# Mutating an antibody Fv against a DUF2288 protein

The target is a DUF2288 domain-containing protein from Gammaproteobacteria.

Target sequence: MQDEHPDVRQPDLLRSKLALETALIGWRELEIHHARGCVVQVSTALDLAEVGLQLTQDNRTQFQQWLDSGAVGTVADEDAQAWHQKNTELWALVVAPWVLVQQVQKQNSPTNTRLQ

Starting Fv, with heavy (HC) and light (LC) chains each numbered sequentially: VH: QVQLVQSGAEVKKPGASVKVSCKASGYTFLDTIIHWVRQAPGQGLEWMGKITNLMHKPSYHQNFKDRVTMTRDTSISTAYMELSRLRSDDTAVYYCAREIYTRDIGYEIAIWGQGTTVTVSS VL: DIVMSQSPSSLSASVGDRVTITCKSSQSLYDSLYNRNYLAWYQQKPGKSPKLLIYWADNRLSGVPDRFSGSGSGTDFTLTISSLQPEDFATYYCQQSYSEMTFGQGTKLEIK

Predicted starting complex, target first:
């Protein structure tokens, strides 16, 4: 069994694919992945598809910088609890074994989507 | 192509500790999850826990939580499982196993080490 | 903990027989994000590491003979060997990876 992502050699193509695979998902659907320790919370300051790209490309240096700064990390218990109560929708991107999640900014409503 | 090569057999006395190593030939640092599973003679498979590089917190089965420590040294692609306060019923073959990703499998356990026999006797 | 109940504990069969092994989980293994059931089947021969046969309930790993098939969803799962061969005498385990991991107790398949 090959342990290789087929798109790792074409970063622009992979980035576009990851952007298309990003979806709004309610937290309750993501909770099994949180329980498995596979959810990575991504700061709203970062582009979720770019984080997915760097994870797919095994960019250890970049990911360590993000972890050190707190730009990526685990979901805090209090956030998970709050999101459970409201079934909060999050942007979600799967890069197995990980699920990257990012809170929806208020300015990411329909009027703000053209800025991204 | 990924292989997992484990350290050799160990004989220990009750009360001692054992540390088993598991060297991976792969270099996919961020998406590697290593599981530890044991099998007592004539018995089934018992999951002990897992560890990842990305999130620095191992996850242990409750039966082993107080006695097991799982660590990694990413510079040499090696995972470790240490079990302390050994008892005679810890005699088993200890396996490391790796989750892998492909389009067809996702992150199921598909690659197993050869096993390390640990014998605990007085 | 998700409990995996495997049946039967042992089975005697002849070459050419069709055999069925069942596995029941104490809760659903279905994941709506991936639309998959986190249930795998392993074969283990004495002195060897377990060998993956079936993943996600019904997906046969490349290289596994097509006489092996998996079925089921949610809590009830089945491994079928359609025409038993001499090399199929082994112990078979189901395993869930929905939450932590647990294995069934095993089914020892012996030649009659």
């Amino acid at each position: 069994m090959q342990d290789e992502h087929p798109d790792v050699r074409q970063p622009d193509l992979l980035r576009s694919k990851l952007a298309l695979e990003t979806a709004l998902i309610g937290w309750r659907e993501l909770e099994i992945h949180h329980a498995r320790g596979c959810v990575v919370q991504v700061s709203t300051a970062l582009d979720l598809a770019e984080v997915g790209l760097q994870l797919t490309q095994d960019n250890r240096t970049q990911f360590q910088q993000w972890l050190d700064s707190g730009a990526v990390g685990t979901v805090a218990d209090e956030d998970a609890q709050a999101w459970h109560q409201k079934n909060t929708e999050l942007w979600a991107l799967v890069v197995a074994p990980w699920v990257l999640v990012q809170q929806v900014q208020k300015q990411n409503s329909p009027t703000n989507t053209r800025l991204q | 192509q990924v292989q997992l090569v484990q350290s050799g057999a160990e004989v220990k006395k009750p009360g001692a500790s054992v540390k088993v190593s598991c060297k991976a030939s792969g270099y996919t640092f961020l998406d590697t999850i290593i599981h530890w599973v044991r099998q007592a003679p004539g018995q089934g498979l018992e999951w002990m826990g897992k560890i990842t590089n990305l999130m620095h917190k191992p996850s242990y089965h409750q039966n082993f939580k107080d006695r097991v420590t799982m660590t990694r040294d990413t510079s040499i692609s090696t995972a470790y499982m240490e079990l302390s306060r050994l008892r005679s019923d810890d005699t088993a073959v200890y396996y490391c196993a790796r989750e892998i990703y492909t389009r067809d499998i996702g992150y199921e356990i598909a690659i197993w080490g050869q096993g390390t026999t640990v014998t605990v006797s007085s | 903990d998700i409990v995996m109940s495997q049946s039967p504990s042992s089975l005697s069969a002849s070459v050419g027989d069709r055999v069925t092994i069942t596995c029941k989980s104490s809760q659903s293994l279905y994941d709506s994000l991936y639309n998959r059931n986190y249930l795998a089947w392993y074969q283990q021969k004495p002195g060897k590491s377990p060998k993956l046969l079936i993943y996600w309930a019904d997906n046969r790993l490349s290289g596994v003979p097509d006489r092996f098939s998996g079925s089921g969803s949610g809590t009830d799962f089945t491994l079928t060997i359609s025409s038993l061969q001499p090399e199929d005498f082994a112990t078979y385990y189901c395993q869930q990876s929905y939450s932590e991991m647990t294995f069934g107790q095993g089914t020892k398949l012996e030649i009659k």

Every structure and effect on binding described here comes from computation, not experiment.

## Trial 1: HC D31R

HC D31, in CDR-H1, only grazes target A96, P97 and W98. Replacing it with arginine brings a large predicted gain, and this variant becomes the working design.

HC R31 lies against target L55, V95 and P97 and hydrogen bonds to the backbone of target A96. Arginine probably suits this spot because its long stem covers nonpolar surface while its tip donates a hydrogen bond. The binder also shifts, giving up the contact of HC Y107 with target R36 and the hydrogen bond from LC D31 to target H33.

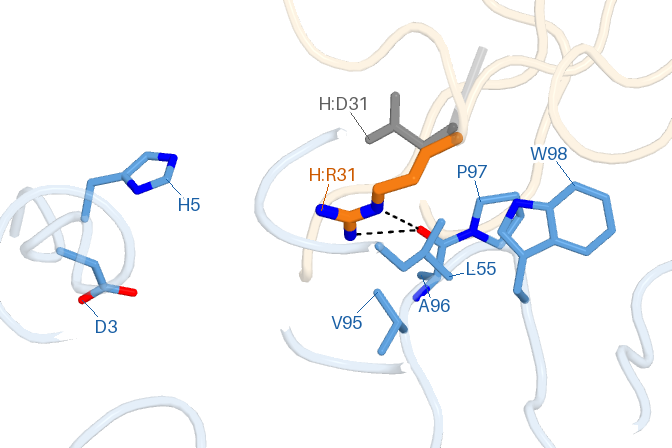
HC D31R, with the old side chain in gray, the new one in orange, and target residues including L55, V95, A96 and P97 in blue. Only one of the repeated predictions is pictured each time, with dashes for its possible hydrogen bonds; the text counts only contacts that most of the models share.

## Trial 2: HC R103Y

In CDR-H3, HC R103 has no consistent partner on the target at this stage. Tyrosine is predicted to be harmless but no improvement, so arginine stays.

The binder shifts, the ring meets target H5 and P6, and LC D31 regains its bond to target H33. Contacts so near the target's N-terminus may be worth little if that segment is flexible.

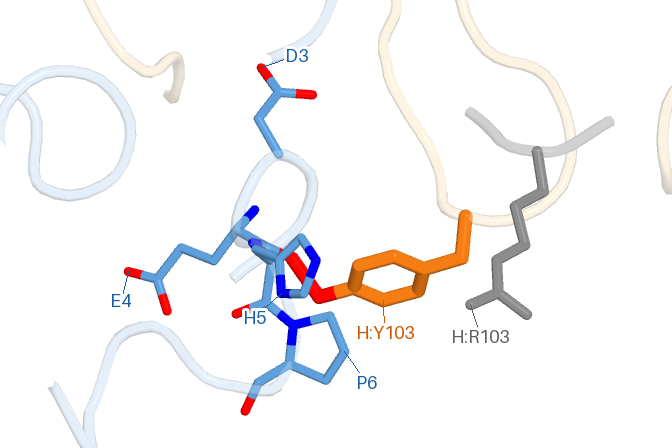
HC R103Y beside target D3, E4, H5 and P6.

## Trial 3: HC R31K

Lysine replaces HC R31, which touches target L55, V95 and P97 and bonds to the A96 backbone. Predicted affinity falls, and the mutation is dropped.

Of those partners, lysine keeps only P97. Hydrogen bonds from LC D31 to target H33 and LC S32 to target E29 return without making up the difference. Since both residues are positive, arginine's advantage seems to lie in its reach and its flat, hydrogen-bonding tip.

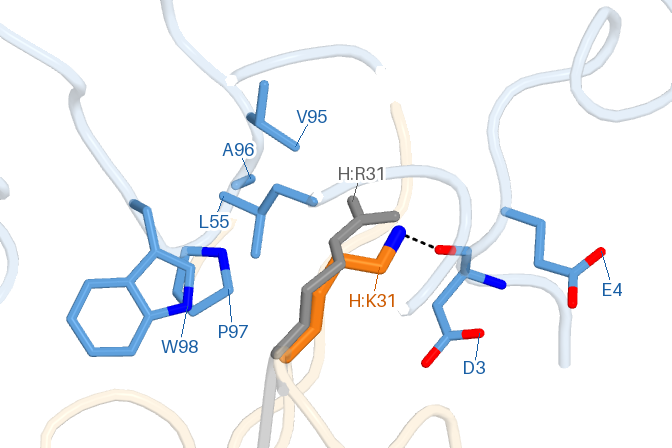
HC R31K with target L55 and the stretch from V95 to W98.

## Trial 4: HC F29K

HC F29, in CDR-H1, rests against target R60 and hydrogen bonds through its backbone to target D58. With lysine here, predicted affinity holds level, and the working design is unchanged.

The lysine leans on target D58, while HC T28 picks up hydrogen bonds to target R60. Target W98 gains contact with HC R31 but loses its bond to the HC L30 backbone. These exchanges appear to cancel out.

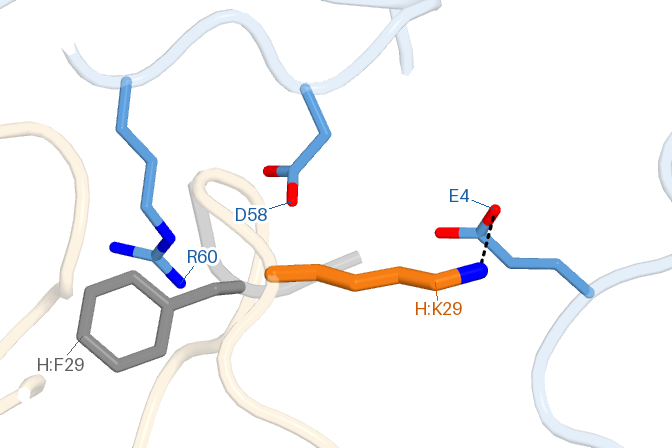
HC F29K near target E4, D58 and R60.

## Trial 5: LC S32H

LC S32 sits in CDR-L1 and makes no lasting target contact in the working design. Histidine is predicted to be tolerated, without benefit, and is not kept.

It finds no partner either, which may explain the flat result. Elsewhere, HC Y107 returns to target R36.

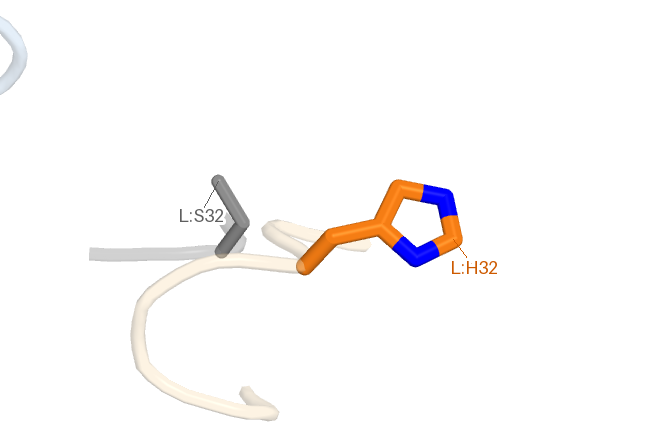
LC S32H, with the old binder overlaid on the new pose and no target residue near enough to draw.

## Trial 6: HC Y107I

This mutation puts isoleucine in place of HC Y107, a CDR-H3 residue that touches target P97. The variant is expected to bind about as well as the working design, which stays as it is.

Isoleucine has no persistent contact with the target, suggesting that the tyrosine ring contributes little overall.

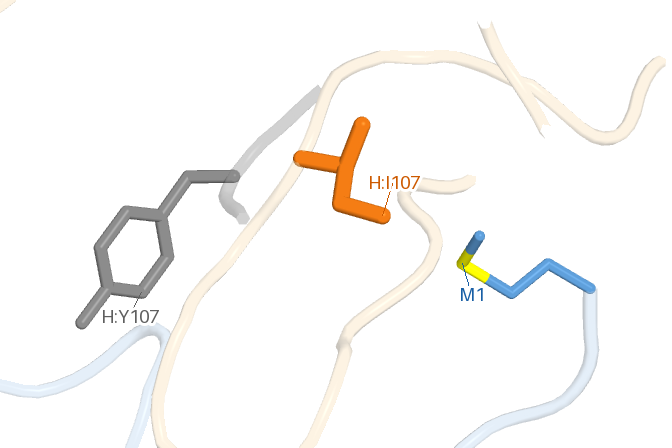
HC Y107I and target M1, with the old binder overlaid on the new pose.

## Trial 7: HC I33Y

HC I33, in CDR-H1, also sits against target P97. Changing it to tyrosine is predicted to be very damaging, so isoleucine remains.

The ring still touches P97, but the binder moves. HC E108 gains a salt bridge to target R36, and LC D31 bonds to target H33. These contacts do not explain the loss; perhaps the larger side chain forces a poorer overall fit.

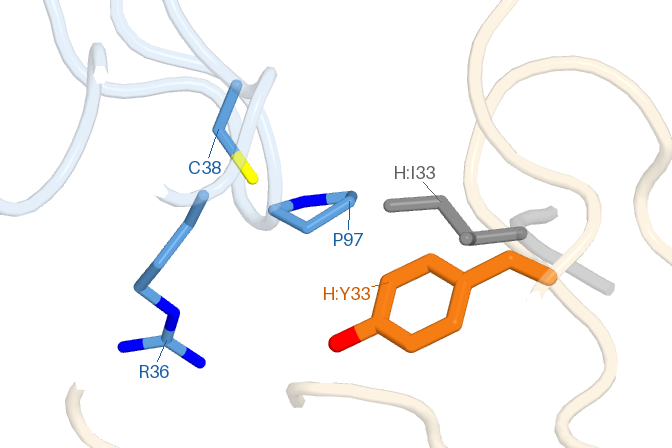
HC I33Y among target R36, C38 and P97.

## Trial 8: HC F29I

Isoleucine is next at HC F29, where phenylalanine contacts target R60 and the backbone bonds to target D58. There is neither a predicted gain nor a loss, and phenylalanine is retained.

Isoleucine preserves both interactions, and HC H56 adds a hydrogen bond to target Q64. Together with the lysine result, this suggests that the position does not need an aromatic ring.

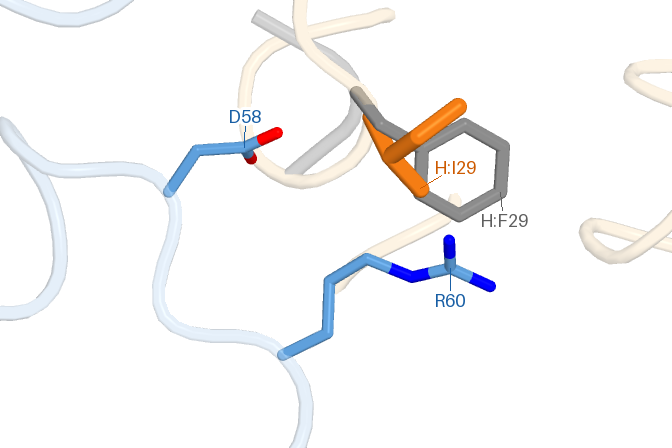
HC F29I alongside target D58 and R60.

## Trial 9: HC R31V

HC R31 spans target L55, V95 and P97 and reaches the A96 backbone. With valine in its place, the Fv is expected to be a weaker binder, so the working design keeps arginine.

Valine touches target L55 and W98, and its backbone bonds to W98 while that of HC L30 lets go. A short nonpolar side chain apparently covers part of the patch but cannot replace arginine's hold on target V95 through P97.

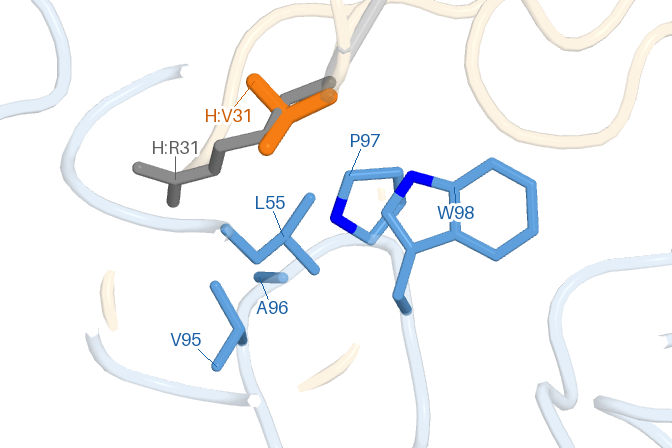
HC R31V with target L55, V95, A96, P97 and W98.

## Trial 10: HC L30H

HC L30, in CDR-H1, nestles among target L55, D58, N59, R60 and F63, and its backbone hydrogen bonds to target D58 and W98. Histidine causes a large predicted loss and is discarded.

It bonds to target D58 and touches D58 and R60, but leaves the hydrophobic L55 and F63. Its neighbors suffer too: HC F29 loses target D58 and R60, and HC R31 loses target V95. A flat, polar ring probably fits leucine's niche poorly and unsettles the loop.

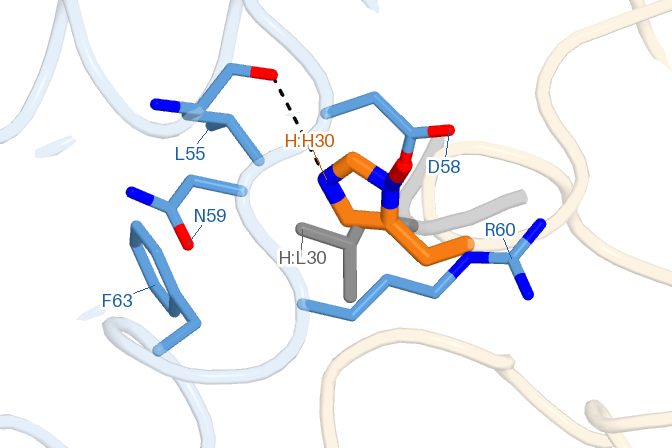
HC L30H among target L55, D58, N59, R60 and F63.

## Trial 11: HC Y107P

Proline now replaces HC Y107, the CDR-H3 tyrosine next to target P97. Predicted affinity rises, and the mutation joins HC D31R in the working design.

Proline itself makes no stable target contact. LC D31 recovers its bond to target H33, but that also happens in neutral and harmful variants, so the contacts alone do not explain the gain. Because isoleucine brings no benefit here, a plausible reason is that proline's constrained backbone favors a useful loop shape.

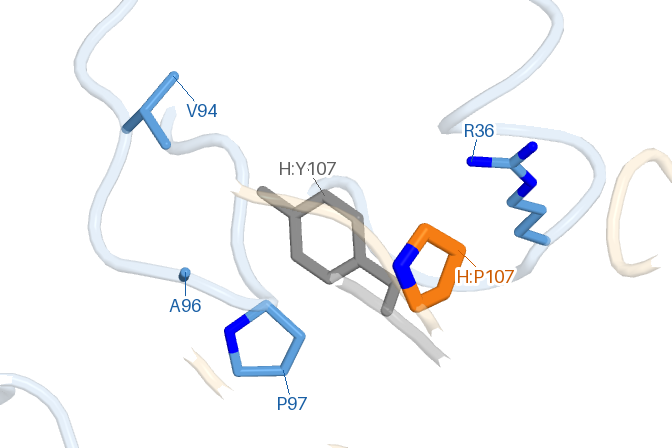
HC Y107P with target R36, V94, A96 and P97.

## Trial 12: HC I111L

HC I111, at the end of CDR-H3, has no regular contact with the target. Leucine leaves predicted affinity essentially unchanged and is not adopted.

It does not engage the target either, and such similar side chains probably support the loop equally well.

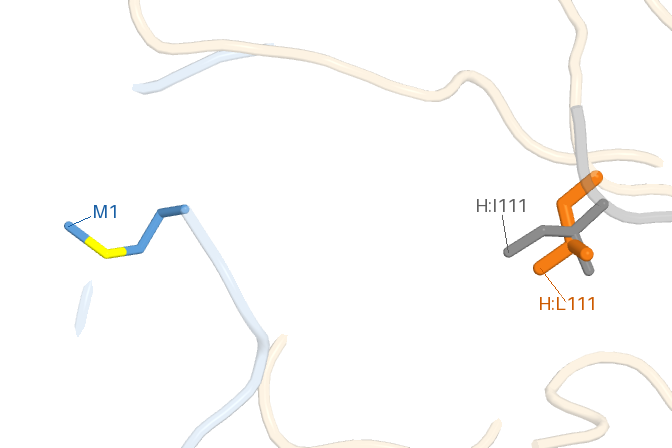
HC I111L shown with target M1.

## Trial 13: LC Y38F

LC Y38, in CDR-L1, lies against target I32 and R36 and hydrogen bonds to R36. Phenylalanine, which lacks only the hydroxyl, is predicted to be highly advantageous and enters the working design.

The ring stays on target R36 but loses the hydrogen bond and the I32 contact. The LC S97 backbone also releases R36. Across the interface, HC T28, L30 and M55 gain contacts with target D58, N59 and V40, respectively. The hydroxyl may cost more to bury than its bond repays, or removing it may let the heavy chain settle closer.

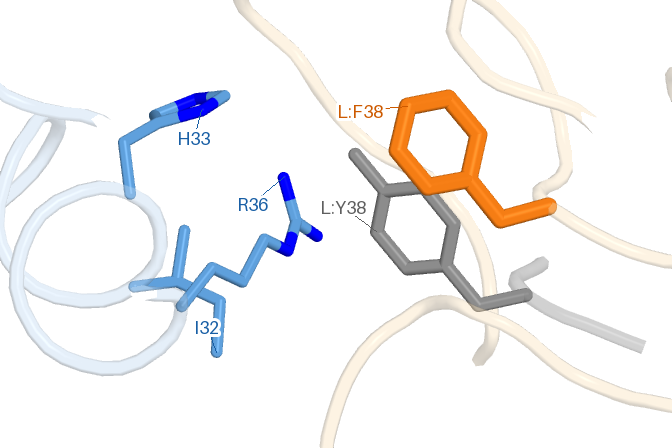
LC Y38F beside target I32, H33 and R36.

## Trial 14: HC L30K

Lysine takes the place of HC L30, which contacts target L55, F63 and the D58 to R60 stretch. The mutation is predicted to be severely harmful, and leucine stays.

Lysine touches only target D58, and the backbone bonds to D58 and W98 disappear. HC R31 also loses target V95 and P97, and HC M55 loses target V40. Even with an aspartate nearby, a charged side chain seems ill suited to this partly hydrophobic niche.

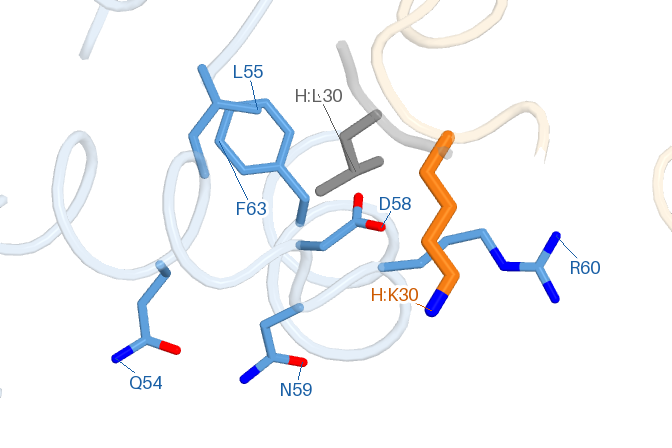
HC L30K with target Q54, L55, D58, N59, R60 and F63.

## Trial 15: HC R103D

In the current working design, HC R103 forms a salt bridge with target E21 but sits near the positive target K17. Reversing its charge with aspartate is predicted to be harmless, though no better, so arginine is kept.

Aspartate pairs with K17 instead, and HC T28 slips off target D58. With both charges on offer, one salt bridge probably substitutes for the other.

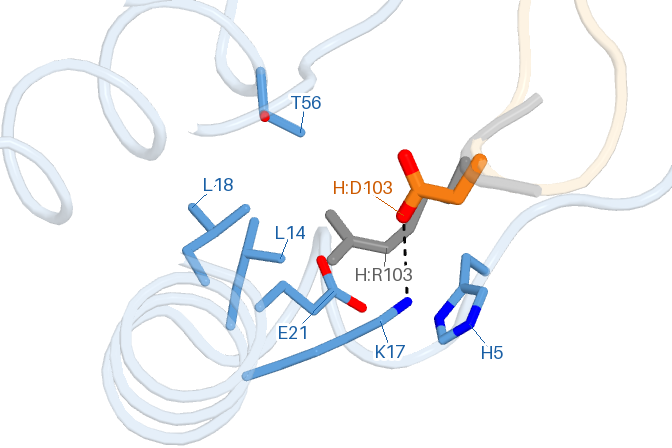
HC R103D near target L14, K17, L18 and E21.

## Trial 16: HC G26Y

HC G26, at the start of CDR-H1, makes no sustained target contact. Tyrosine is predicted to be tolerated, with no gain, and is not carried forward.

The ring just brushes target R60, while HC R103 loses its salt bridge to target E21. There appears to be room for bulk at this edge, but little for it to grip.

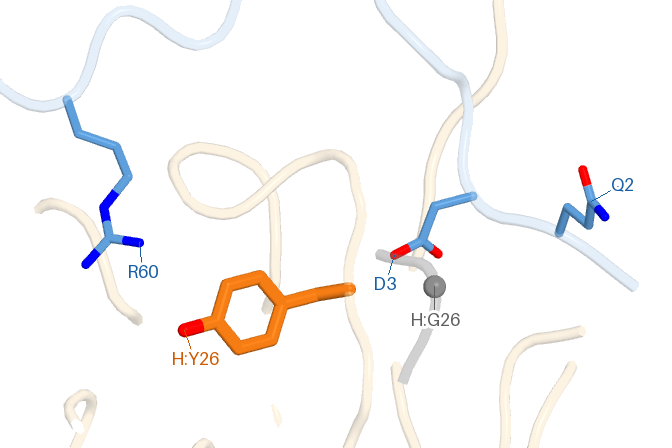
HC G26Y with target Q2, D3 and R60.

## Trial 17: HC L30N

Asparagine, polar and close to leucine in size, replaces HC L30 amid target L55, D58, N59, R60 and F63. The result is a predicted loss, so leucine is retained.

Asparagine keeps the target L55 contact and the backbone bonds to D58 and W98, and adds a side-chain bond to D58. However, it misses target N59, R60 and F63, while HC R31 loses target L55 and HC M55 loses target V40. Preserved backbone bonds may explain why it costs less than histidine or lysine, but polar bonding does not seem to replace leucine's packing.

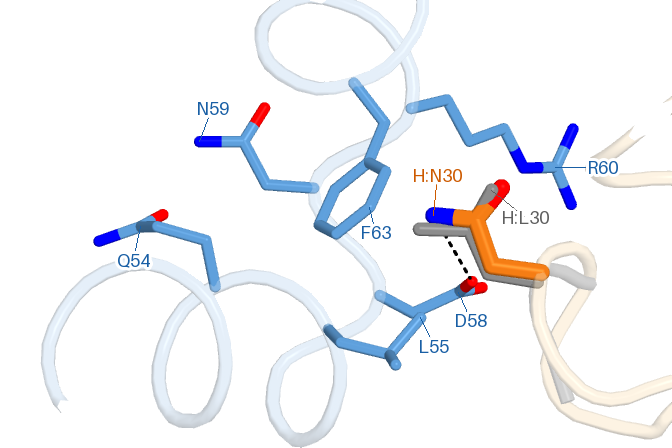
HC L30N among target Q54, L55, D58, N59, R60 and F63.

## The final design: HC D31R/HC Y107P/LC Y38F

The best design in the series combines these three mutations and is expected to be a much stronger binder than the start, with a confidently modelled interface.

Final sequence: VH: QVQLVQSGAEVKKPGASVKVSCKASGYTFLRTIIHWVRQAPGQGLEWMGKITNLMHKPSYHQNFKDRVTMTRDTSISTAYMELSRLRSDDTAVYYCAREIYTRDIGPEIAIWGQGTTVTVSS VL: DIVMSQSPSSLSASVGDRVTITCKSSQSLYDSLYNRNFLAWYQQKPGKSPKLLIYWADNRLSGVPDRFSGSGSGTDFTLTISSLQPEDFATYYCQQSYSEMTFGQGTKLEIK

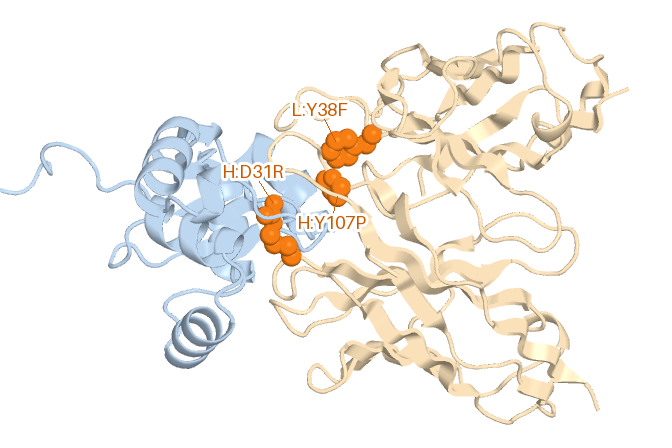
The final complex, with the target in pale blue, the binder in pale orange and the HC D31R/HC Y107P/LC Y38F side chains as orange spheres.

## What this target wants from a binder

The predictions favor a closely fitted CDR-H1. They prefer leucine at HC 30, against target L55 and F63, with its backbone bonded to target D58 and W98. At HC 31 they favor arginine, which covers target L55, V95 and P97 and reaches the A96 backbone. At HC 33, compact isoleucine does far better than tyrosine beside target P97. CDR-H2 adds packing around target W98 through HC T52, L54 and M55, though these positions are not varied.

Elsewhere, the predictions favor phenylalanine over tyrosine at LC 38, against target R36, and proline at HC 107, possibly for loop shape. HC 26, 29, 103 and 111 and LC 32 accept the substitutions tried without improving.

The choices to avoid, by these predictions, are polar or charged residues at HC 30, shorter substitutes for arginine at HC 31, and a bulky ring at HC 33. In these models, extra hydrogen bonds or salt bridges elsewhere do not make up for a poor fit at those positions.